Binding this site meant covering two kinds of surface at once: a greasy, proline-rich patch that rewards close nonpolar packing, and loops whose exposed backbone polar groups need hydrogen-bonding partners. The target was a TcmI family type II polyketide cyclase from Umezawaea, possibly a single domain of it, and the binder was a nanobody.

The target chain read: MYRSLLVARFDPKDADVIAKVFAESDRTEMPHLLGASSRTLFRFHDLYLHLIESAVDIGENIGKVRDHPLFQDVNTKLSPYVQPYSPDWRGPRDAMATPFYTWEAR

The nanobody at the outset read: QVQLQESGGGLVQPGGSLRLSCAASGFTFSSLAMRWYRQAPGEEREFVAFINKDGSTINYADSVKGRFTISRDNGKNTLYLQMNSLKPEDTAVYFCVAEVGILSESWGQGTQVTVSS

A model of the two together, with the target as the first chain:
Amino acid sequence: MYRSLLVARFDPKDADVIAKVFAESDRTEMPHLLGASSRTLFRFHDLYLHLIESAVDIGENIGKVRDHPLFQDVNTKLSPYVQPYSPDWRGPRDAMATPFYTWEAR
Amino acid sequence: QVQLQESGGGLVQPGGSLRLSCAASGFTFSSLAMRWYRQAPGEEREFVAFINKDGSTINYADSVKGRFTISRDNGKNTLYLQMNSLKPEDTAVYFCVAEVGILSESWGQGTQVTVSS
Repeated sequence: MYRSLLVARFDPKDADVIAKVFAESDRTEMPHLLGASSRTLFRFHDLYLHLIESAVDIGENIGKVRDHPLFQDVNTKLSPYVQPYSPDWRGPRDAMATPFYTWEAR
Repeated sequence: QVQLQESGGGLVQPGGSLRLSCAASGFTFSSLAMRWYRQAPGEEREFVAFINKDGSTINYADSVKGRFTISRDNGKNTLYLQMNSLKPEDTAVYFCVAEVGILSESWGQGTQVTVSS
């Protein structure tokens, strides 16, 4: 089980429109191409928190789908609503949180 | 689909200046964070500068701080890089890059900058 957590800034009033963008994309083959098993979006003040759970590391699959029309479509539709989290932003990898502890029940 | 076209490159003497432009089309430019990258022959692409969608956050690579200025004109859908005090080490192809969403980016074709005596 892999967990990928993306963090960005947004206006929390845009949560419903963002949810509709993903609801549309998630009805296509896009989640399968990415290898996603589940997607959960959280709002916390002006923070956009995006958890993807997957059986595989999605980092490799992102590279493979980079130019795919469905991947470009969902990201194009998101662009008006999400912004870099940090003033030290240098690229998309700076949106990925790093796990520092994991526990699983038996 | 975002389309990006760089211009303004050329040959310049050390200590000289150039202004690069990047014209954007096919999407709303004012919603995109933008970057400049460069690639010297035989090297990997190197980050140069970042500007967020409204210009309130700007970052530079240490190698260009104080010499290069990134800016944008959202009314003209254009990104700029003012390059002053140019050095031979700045010789590279310069790329305009748009961040589309969080995980996607679009690259221009690049413009050559050559700093030589």

Residues are numbered sequentially along each chain as shown, not by an antibody scheme. On the target, the nonpolar part of the site included Leu6, Ala8, Phe71, Val82, Pro84, Trp89 and Pro92, while Arg9, Arg66 and Arg90 brought positive charge. The structures and binding outcomes described here were all computed by models, and none should be taken as a laboratory result.

The first candidate carried K53R + I102L and was predicted to bind more tightly than the starting design, so it became the reference. Position 53 lies in CDR2 and position 102 in CDR3. The starting design had no trustworthy modelled pose, so the old contacts of Lys53 and Ile102 are unknown. In the new model, the Arg53 side chain hydrogen-bonded to the backbone of target Pro80 and packed against Gln83, while Leu102 packed among Ala8, Tyr48, Val82 and Pro84. A nonpolar leucine plausibly suits that pocket, but the two mutations were not separated.

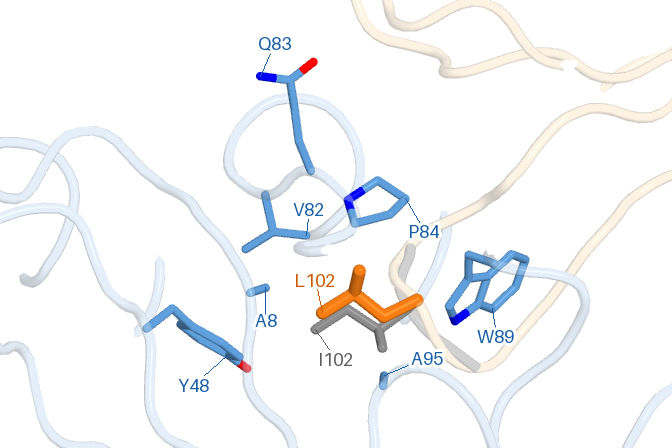
I102L, with the old side chain in gray, the new one in orange and target residues including Ala8, Tyr48, Val82 and Pro84 in blue. These views use one predicted model apiece and draw its polar contacts as dashes; the discussion ignores those that don't recur across predictions.

The next candidate, E99W, scored below the reference, which stayed in place. In CDR3 of the reference, Glu99 packed against target Trp89. The tryptophan variant gave no pose that could be trusted, so its contacts cannot explain the predicted loss.

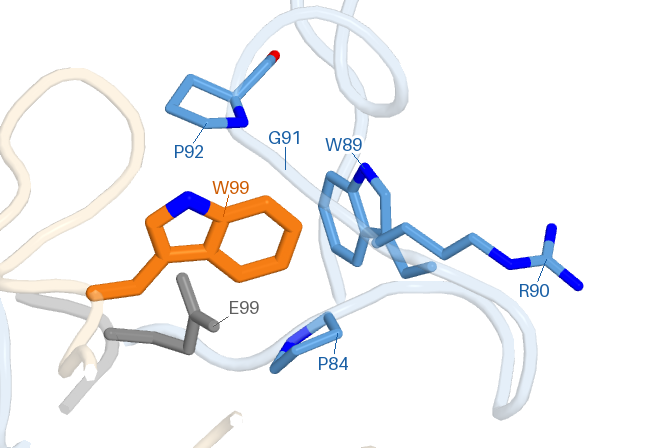
E99W beside target residues Pro84, Trp89, Arg90, Gly91 and Pro92.

L32T + A33T + G101V followed, with a large predicted loss, and the reference was kept. In CDR1, Leu32 had only grazed target Ser79 and Ala33 had packed on Pro84. In CDR3, the backbone of Gly101 had hydrogen-bonded to Ser79. No reliable pose survived the three changes. Two of them put a polar side chain where a nonpolar one had been, which may have suited this surface poorly, but the blame cannot be divided.

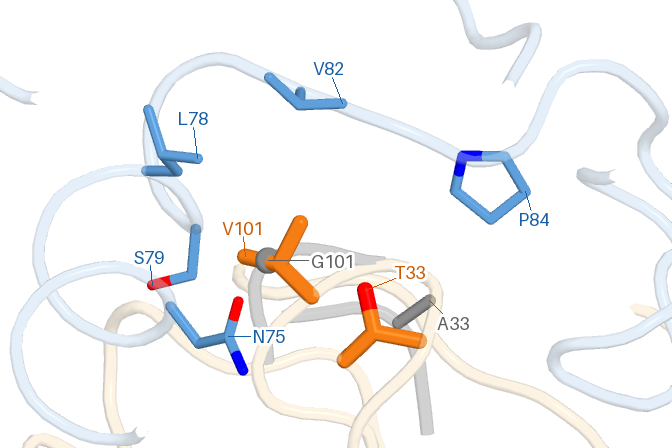
G101V and A33T near target residues Asn75, Leu78, Ser79, Val82 and Pro84.

E99F returned to CDR3 and again scored below the reference, which did not change. The packing of Glu99 on target Trp89 was replaced by no dependable pose. At this stage, then, neither of the two large aromatic side chains tried at position 99 was favored, and the models gave no contact-level reason.

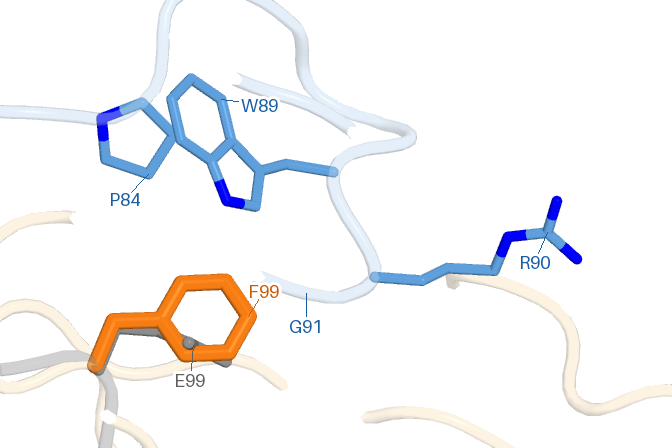
E99F beside target residues Pro84, Trp89, Arg90 and Gly91.

With S31I, a single CDR1 mutation, the candidate scored above the reference and replaced it. Ser31 had packed on target Pro80; Ile31 packed on both Ser79 and Pro80. A larger nonpolar side chain probably suited the proline better. Neighboring contacts also shifted. Binder Arg35 gave up its packing on Trp89 and its hydrogen bond to that residue's backbone, packing on Gly91 instead. Phe50 exchanged Pro87 for Trp89, and the Asn59 side chain hydrogen-bonded to the backbone of Pro87.

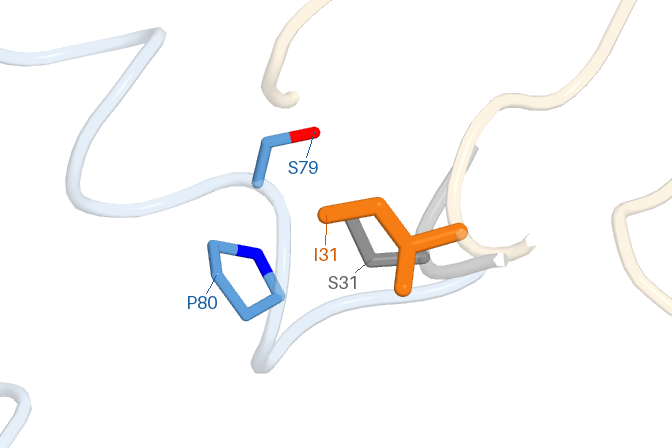
S31I against target residues Ser79 and Pro80.

A33D + R35S + T57R came next, a predicted gain that made this candidate the new reference. In CDR1, Ala33 had touched target Pro84 only lightly, whereas Asp33 packed on it; Arg35 had packed on Gly91, whereas Ser35 made no steady contact. In CDR2, Thr57 had packed on Pro87, and Arg57 instead hydrogen-bonded through its side chain to the backbones of Pro84, Tyr85 and Ser86. That reach may have outweighed the nearby like charge of target Arg9. Binder Tyr37 also gained a hydrogen bond to the backbone of Arg90, while contacts from Phe27, Glu99 and Gly101 were lost. The gain belongs to the set, not to any one member.

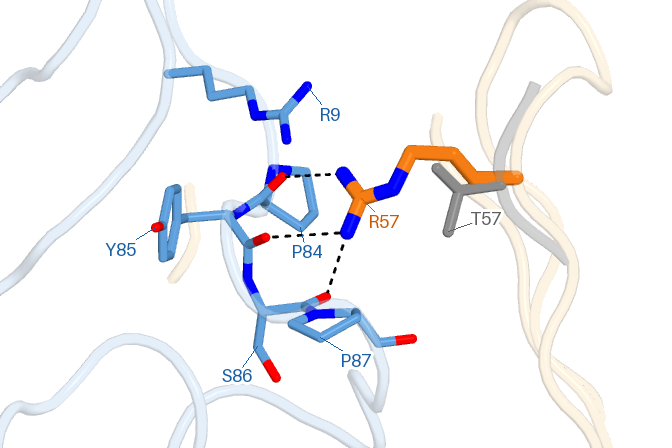
T57R near target residues Arg9, Pro84, Tyr85, Ser86 and Pro87.

S104Y, in CDR3, was predicted to bind more weakly, and the reference stood. Ser104 had packed on target Asn75. Tyr104 packed on Arg66, Phe71, Gln72 and Asn75 and hydrogen-bonded to Gln72, while binder Gln1 and Glu99 also picked up contacts. The listed contacts therefore improved as the prediction worsened, and they do not explain the result.

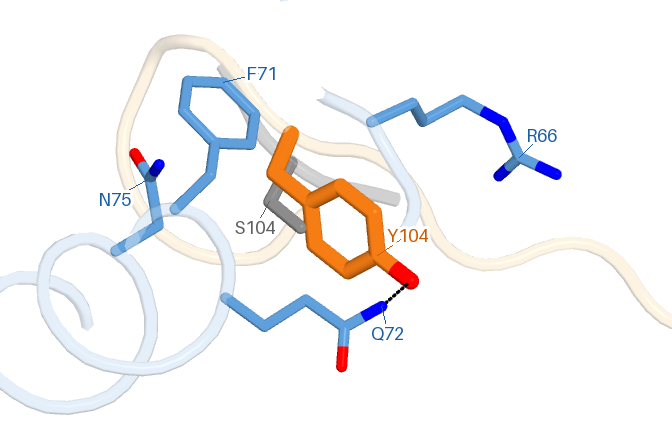
S104Y among target residues Arg66, Phe71, Gln72 and Asn75.

For R53T the predicted loss was large, and the reference was retained. The Arg53 side chain had hydrogen-bonded to the backbone of target Val82 and packed on Gln83. With threonine, no trustworthy pose remained. Threonine is shorter and uncharged, so it probably could not replace both contacts.

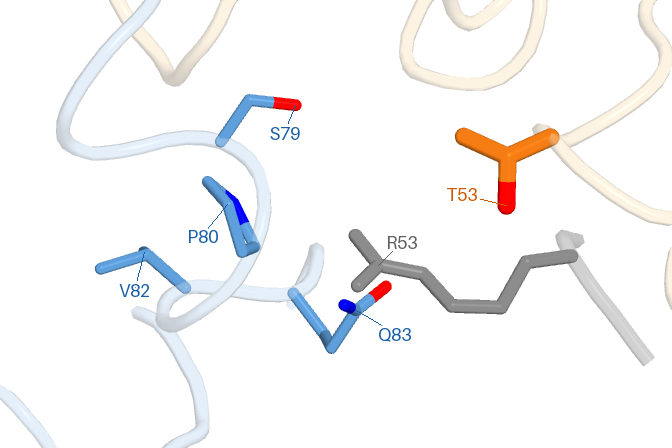
R53T near target residues Ser79, Pro80, Val82 and Gln83.

I31L + L103Y scored far below the reference, which was not replaced. Ile31 in CDR1 had packed on target Pro80, and Leu103 in CDR3 had packed on Leu6 and Phe71. The pair left no reliable pose. Tyrosine would bring a polar hydroxyl towards a nonpolar pocket, a possible cause, but I31L was not tested alone and may have contributed.

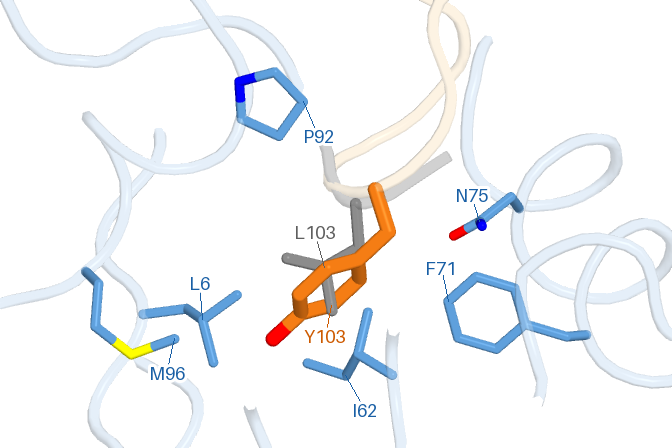
L103Y near target residues Leu6, Ile62, Phe71, Asn75, Pro92 and Met96.

R53K + E99Y + L102I was also predicted to bind much more weakly, leaving the reference as it was. Lys53 made no steady contact, in place of Arg53's hydrogen bond to the Val82 backbone and packing on Gln83. Tyr99 went the other way: where Glu99 had only brushed the target, it packed on Trp89, Gly91 and Pro92 and hydrogen-bonded to the backbone of Arg90. Ile102 kept Val82 and Pro84 and added Gln83 and Trp89, but lost Ala8 and Tyr48. Ile31 also lost Pro80, and Tyr37 its bond to the Arg90 backbone. The losses may have outweighed the new aromatic packing, though the mutations cannot be judged separately.

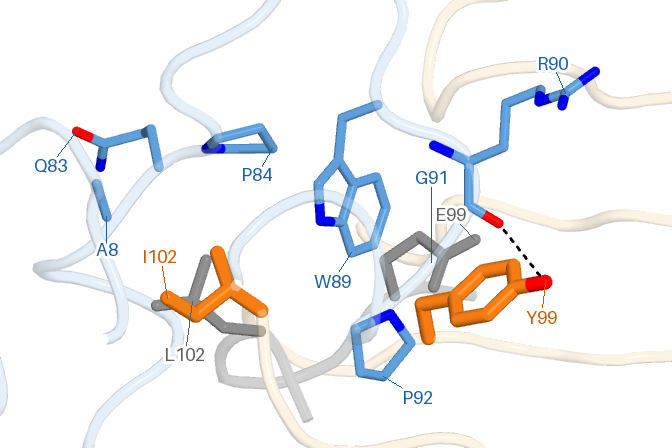
L102I and E99Y among target residues Ala8, Gln83, Pro84, Trp89, Arg90, Gly91 and Pro92.

E99D kept the negative charge but shortened the side chain, and the candidate scored far below the unchanged reference. Glu99 had lightly touched target Ser79, Trp89 and Pro92; Asp99 hydrogen-bonded to Trp89. Elsewhere, binder Arg57 lost its hydrogen bond to the Tyr85 backbone. That single loss seems too small to account for so large a drop, which remains largely unexplained.

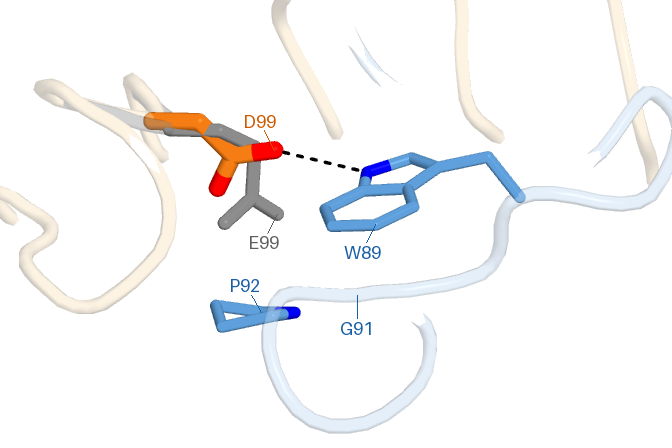
E99D beside target residues Trp89, Gly91 and Pro92.

N59Y, in CDR2, brought another large predicted loss, and the reference was carried on. The Asn59 side chain had packed on target Asp88 and hydrogen-bonded to the backbone of Trp89. Tyr59 packed on Pro87, Asp88 and Trp89 and hydrogen-bonded to the Pro87 backbone, while binder Glu105 formed a salt bridge with Arg66. These contacts look at least as rich as the old ones, so they offer no explanation.

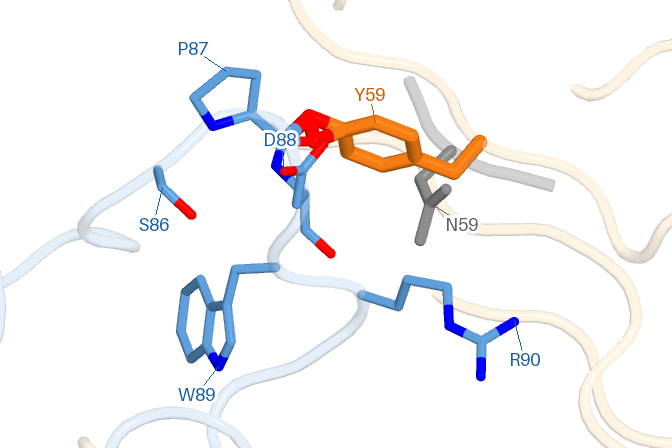
N59Y near target residues Ser86, Pro87, Asp88, Trp89 and Arg90.

E105F, in CDR3, was predicted to bind far more weakly than the reference, which remained. Glu105 had packed on target Pro92, but the phenylalanine variant yielded no dependable pose. Replacing a charged side chain with a nonpolar ring was evidently disfavored in the model, though the contacts do not show why.

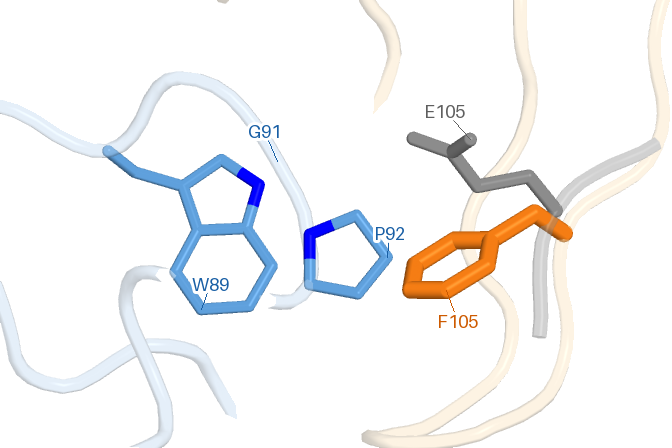
E105F, laid onto the earlier design's pose, beside target residues Trp89, Gly91 and Pro92.

V100Y + G101L enlarged two adjacent CDR3 residues and scored far below the reference, so neither was kept. Val100 had packed on target Thr76, and Gly101 had lightly touched Asn75, Leu78, Ser79 and Val82. No trustworthy pose remained. The added bulk may have been too much for a closely approached surface, but either mutation could be responsible.

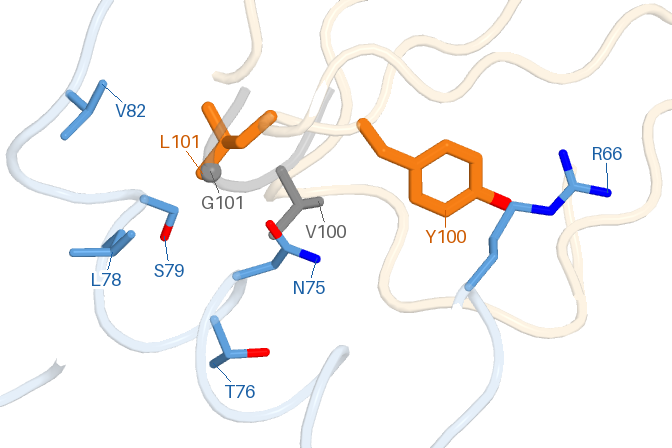
G101L and V100Y near target residues Arg66, Asn75, Thr76, Leu78, Ser79 and Val82.

R53W again altered CDR2, with a large predicted loss and no change of reference. Arg53's hydrogen bond to the target Val82 backbone and its packing on Gln83 gave way to an unreliable pose. Tryptophan has size but no positive charge, which suggests that bulk alone could not stand in for arginine here.

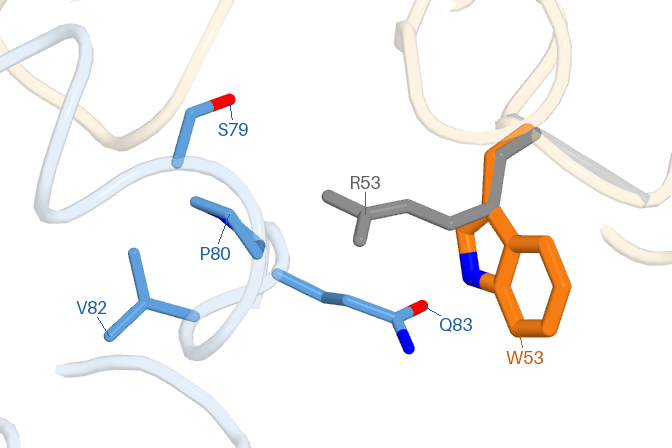
R53W, laid onto the earlier design's pose, near target residues Ser79, Pro80, Val82 and Gln83.

R57F was predicted to bind more weakly, and the reference held. Arg57 had hydrogen-bonded to the backbones of target Pro84, Tyr85 and Ser86, with the like charge of Arg9 close by. Phe57 removed that charge clash and packed on Pro87 and Trp89, and Glu99 gained contacts with Trp89, Gly91 and Pro92. The lost hydrogen bonds probably mattered more than the relief of charge.

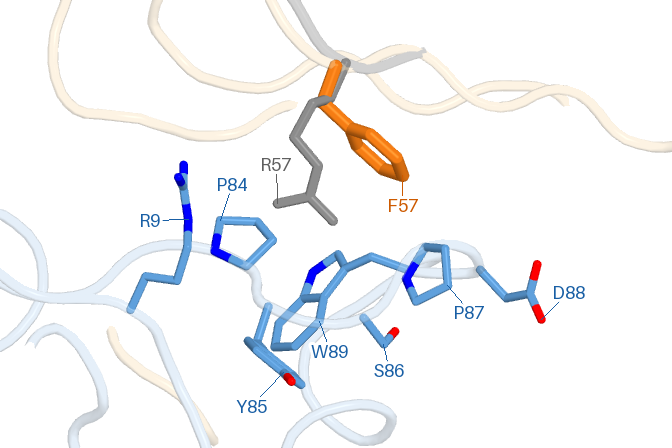
R57F among target residues Arg9, Pro84, Tyr85, Ser86, Pro87, Asp88 and Trp89.

E99W was then tried on the current reference, scored above it and took its place. Glu99 had made only light contacts, whereas Trp99 packed on target Trp89, Arg90, Gly91 and Pro92. Its broad aromatic surface probably suited this patch, even though Asn59 lost its contacts with Asp88 and Trp89 and Glu105 its packing on Pro92. The same mutation had scored below an earlier reference that lacked S31I, A33D, R35S and T57R. Its value therefore appeared to depend on the surrounding sequence, though which of those changes mattered is unresolved.

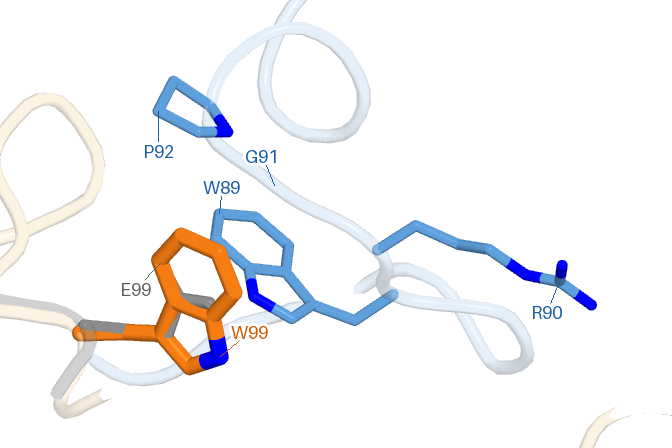
E99W against target residues Trp89, Arg90, Gly91 and Pro92.

D33W, in CDR1, scored below the new reference, which was kept. Asp33 had packed on target Pro84; Trp33 packed on Gln83, Pro84 and Trp89, and the Gly101 backbone gained a hydrogen bond to Ser79. More contact did not bring a better prediction, and the model does not show why.

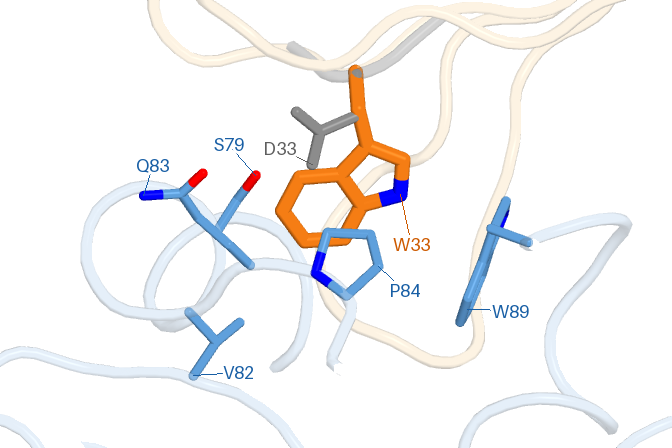
D33W near target residues Ser79, Val82, Gln83, Pro84 and Trp89.

V100S + E105W gave a large predicted loss, and the reference stayed. Val100 had packed on target Thr76, while Ser100 only skimmed Asn75 and Ser79. Glu105 had lightly touched Arg66 and Pro92; Trp105 packed on both and hydrogen-bonded to Arg66 through its own backbone. Losing valine's nonpolar packing may have hurt, but the two effects were not separated.

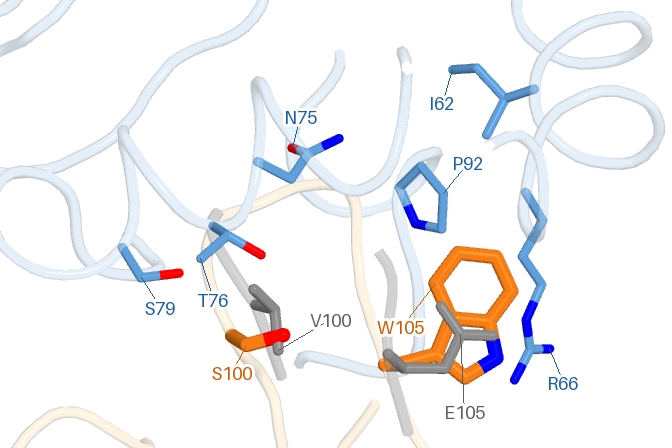
E105W and V100S near target residues Ile62, Arg66, Asn75, Thr76, Ser79 and Pro92.

The best design overall was thus the one completed by E99W, carrying S31I, A33D, R35S, K53R, T57R, E99W and I102L. It was predicted to bind far more tightly than the starting design, with a confidently modelled interface.

The final nanobody read: QVQLQESGGGLVQPGGSLRLSCAASGFTFSILDMSWYRQAPGEEREFVAFINRDGSRINYADSVKGRFTISRDNGKNTLYLQMNSLKPEDTAVYFCVAWVGLLSESWGQGTQVTVSS

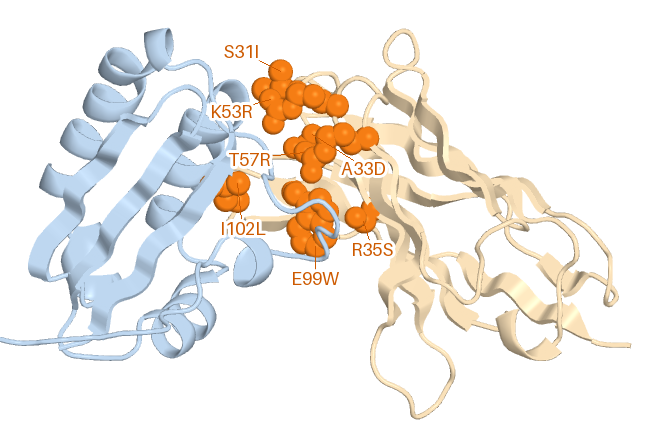
The whole final complex, with the target in pale blue, the binder in pale orange and the side chains changed from the start as orange spheres.

Taken together, the predictions favored a binder that pairs nonpolar packing with long side chains able to reach the target's backbone. Position 53 gave the firmest lesson: arginine was favored, and threonine and tryptophan each brought a large predicted loss on their own. Lysine failed only in company. Arginine at 57 was preferred to phenylalanine, apparently for its hydrogen bonds to the 84–86 loop and despite Arg9. Position 31 favored isoleucine over serine against Pro80, with leucine untested alone. Leucines at 102 and 103 filled the nonpolar pockets around Ala8, Tyr48 and Val82 and around Leu6 and Phe71, although their replacements were always tested alongside other changes. Position 99 favored tryptophan against Trp89 and Pro92, but only in the later sequence.

Other positions called for restraint. The predictions favored keeping Asn59, Ser104 and Glu105, since N59Y, S104Y and E105F each lost when tested alone, and keeping Asp33 rather than tryptophan. Val100 and Gly101 also seemed best left small, with less certainty because their changes came in combinations. Above all, extra aromatic bulk was no safe route to improvement: several variants gained contacts on this target and were still predicted to bind more weakly.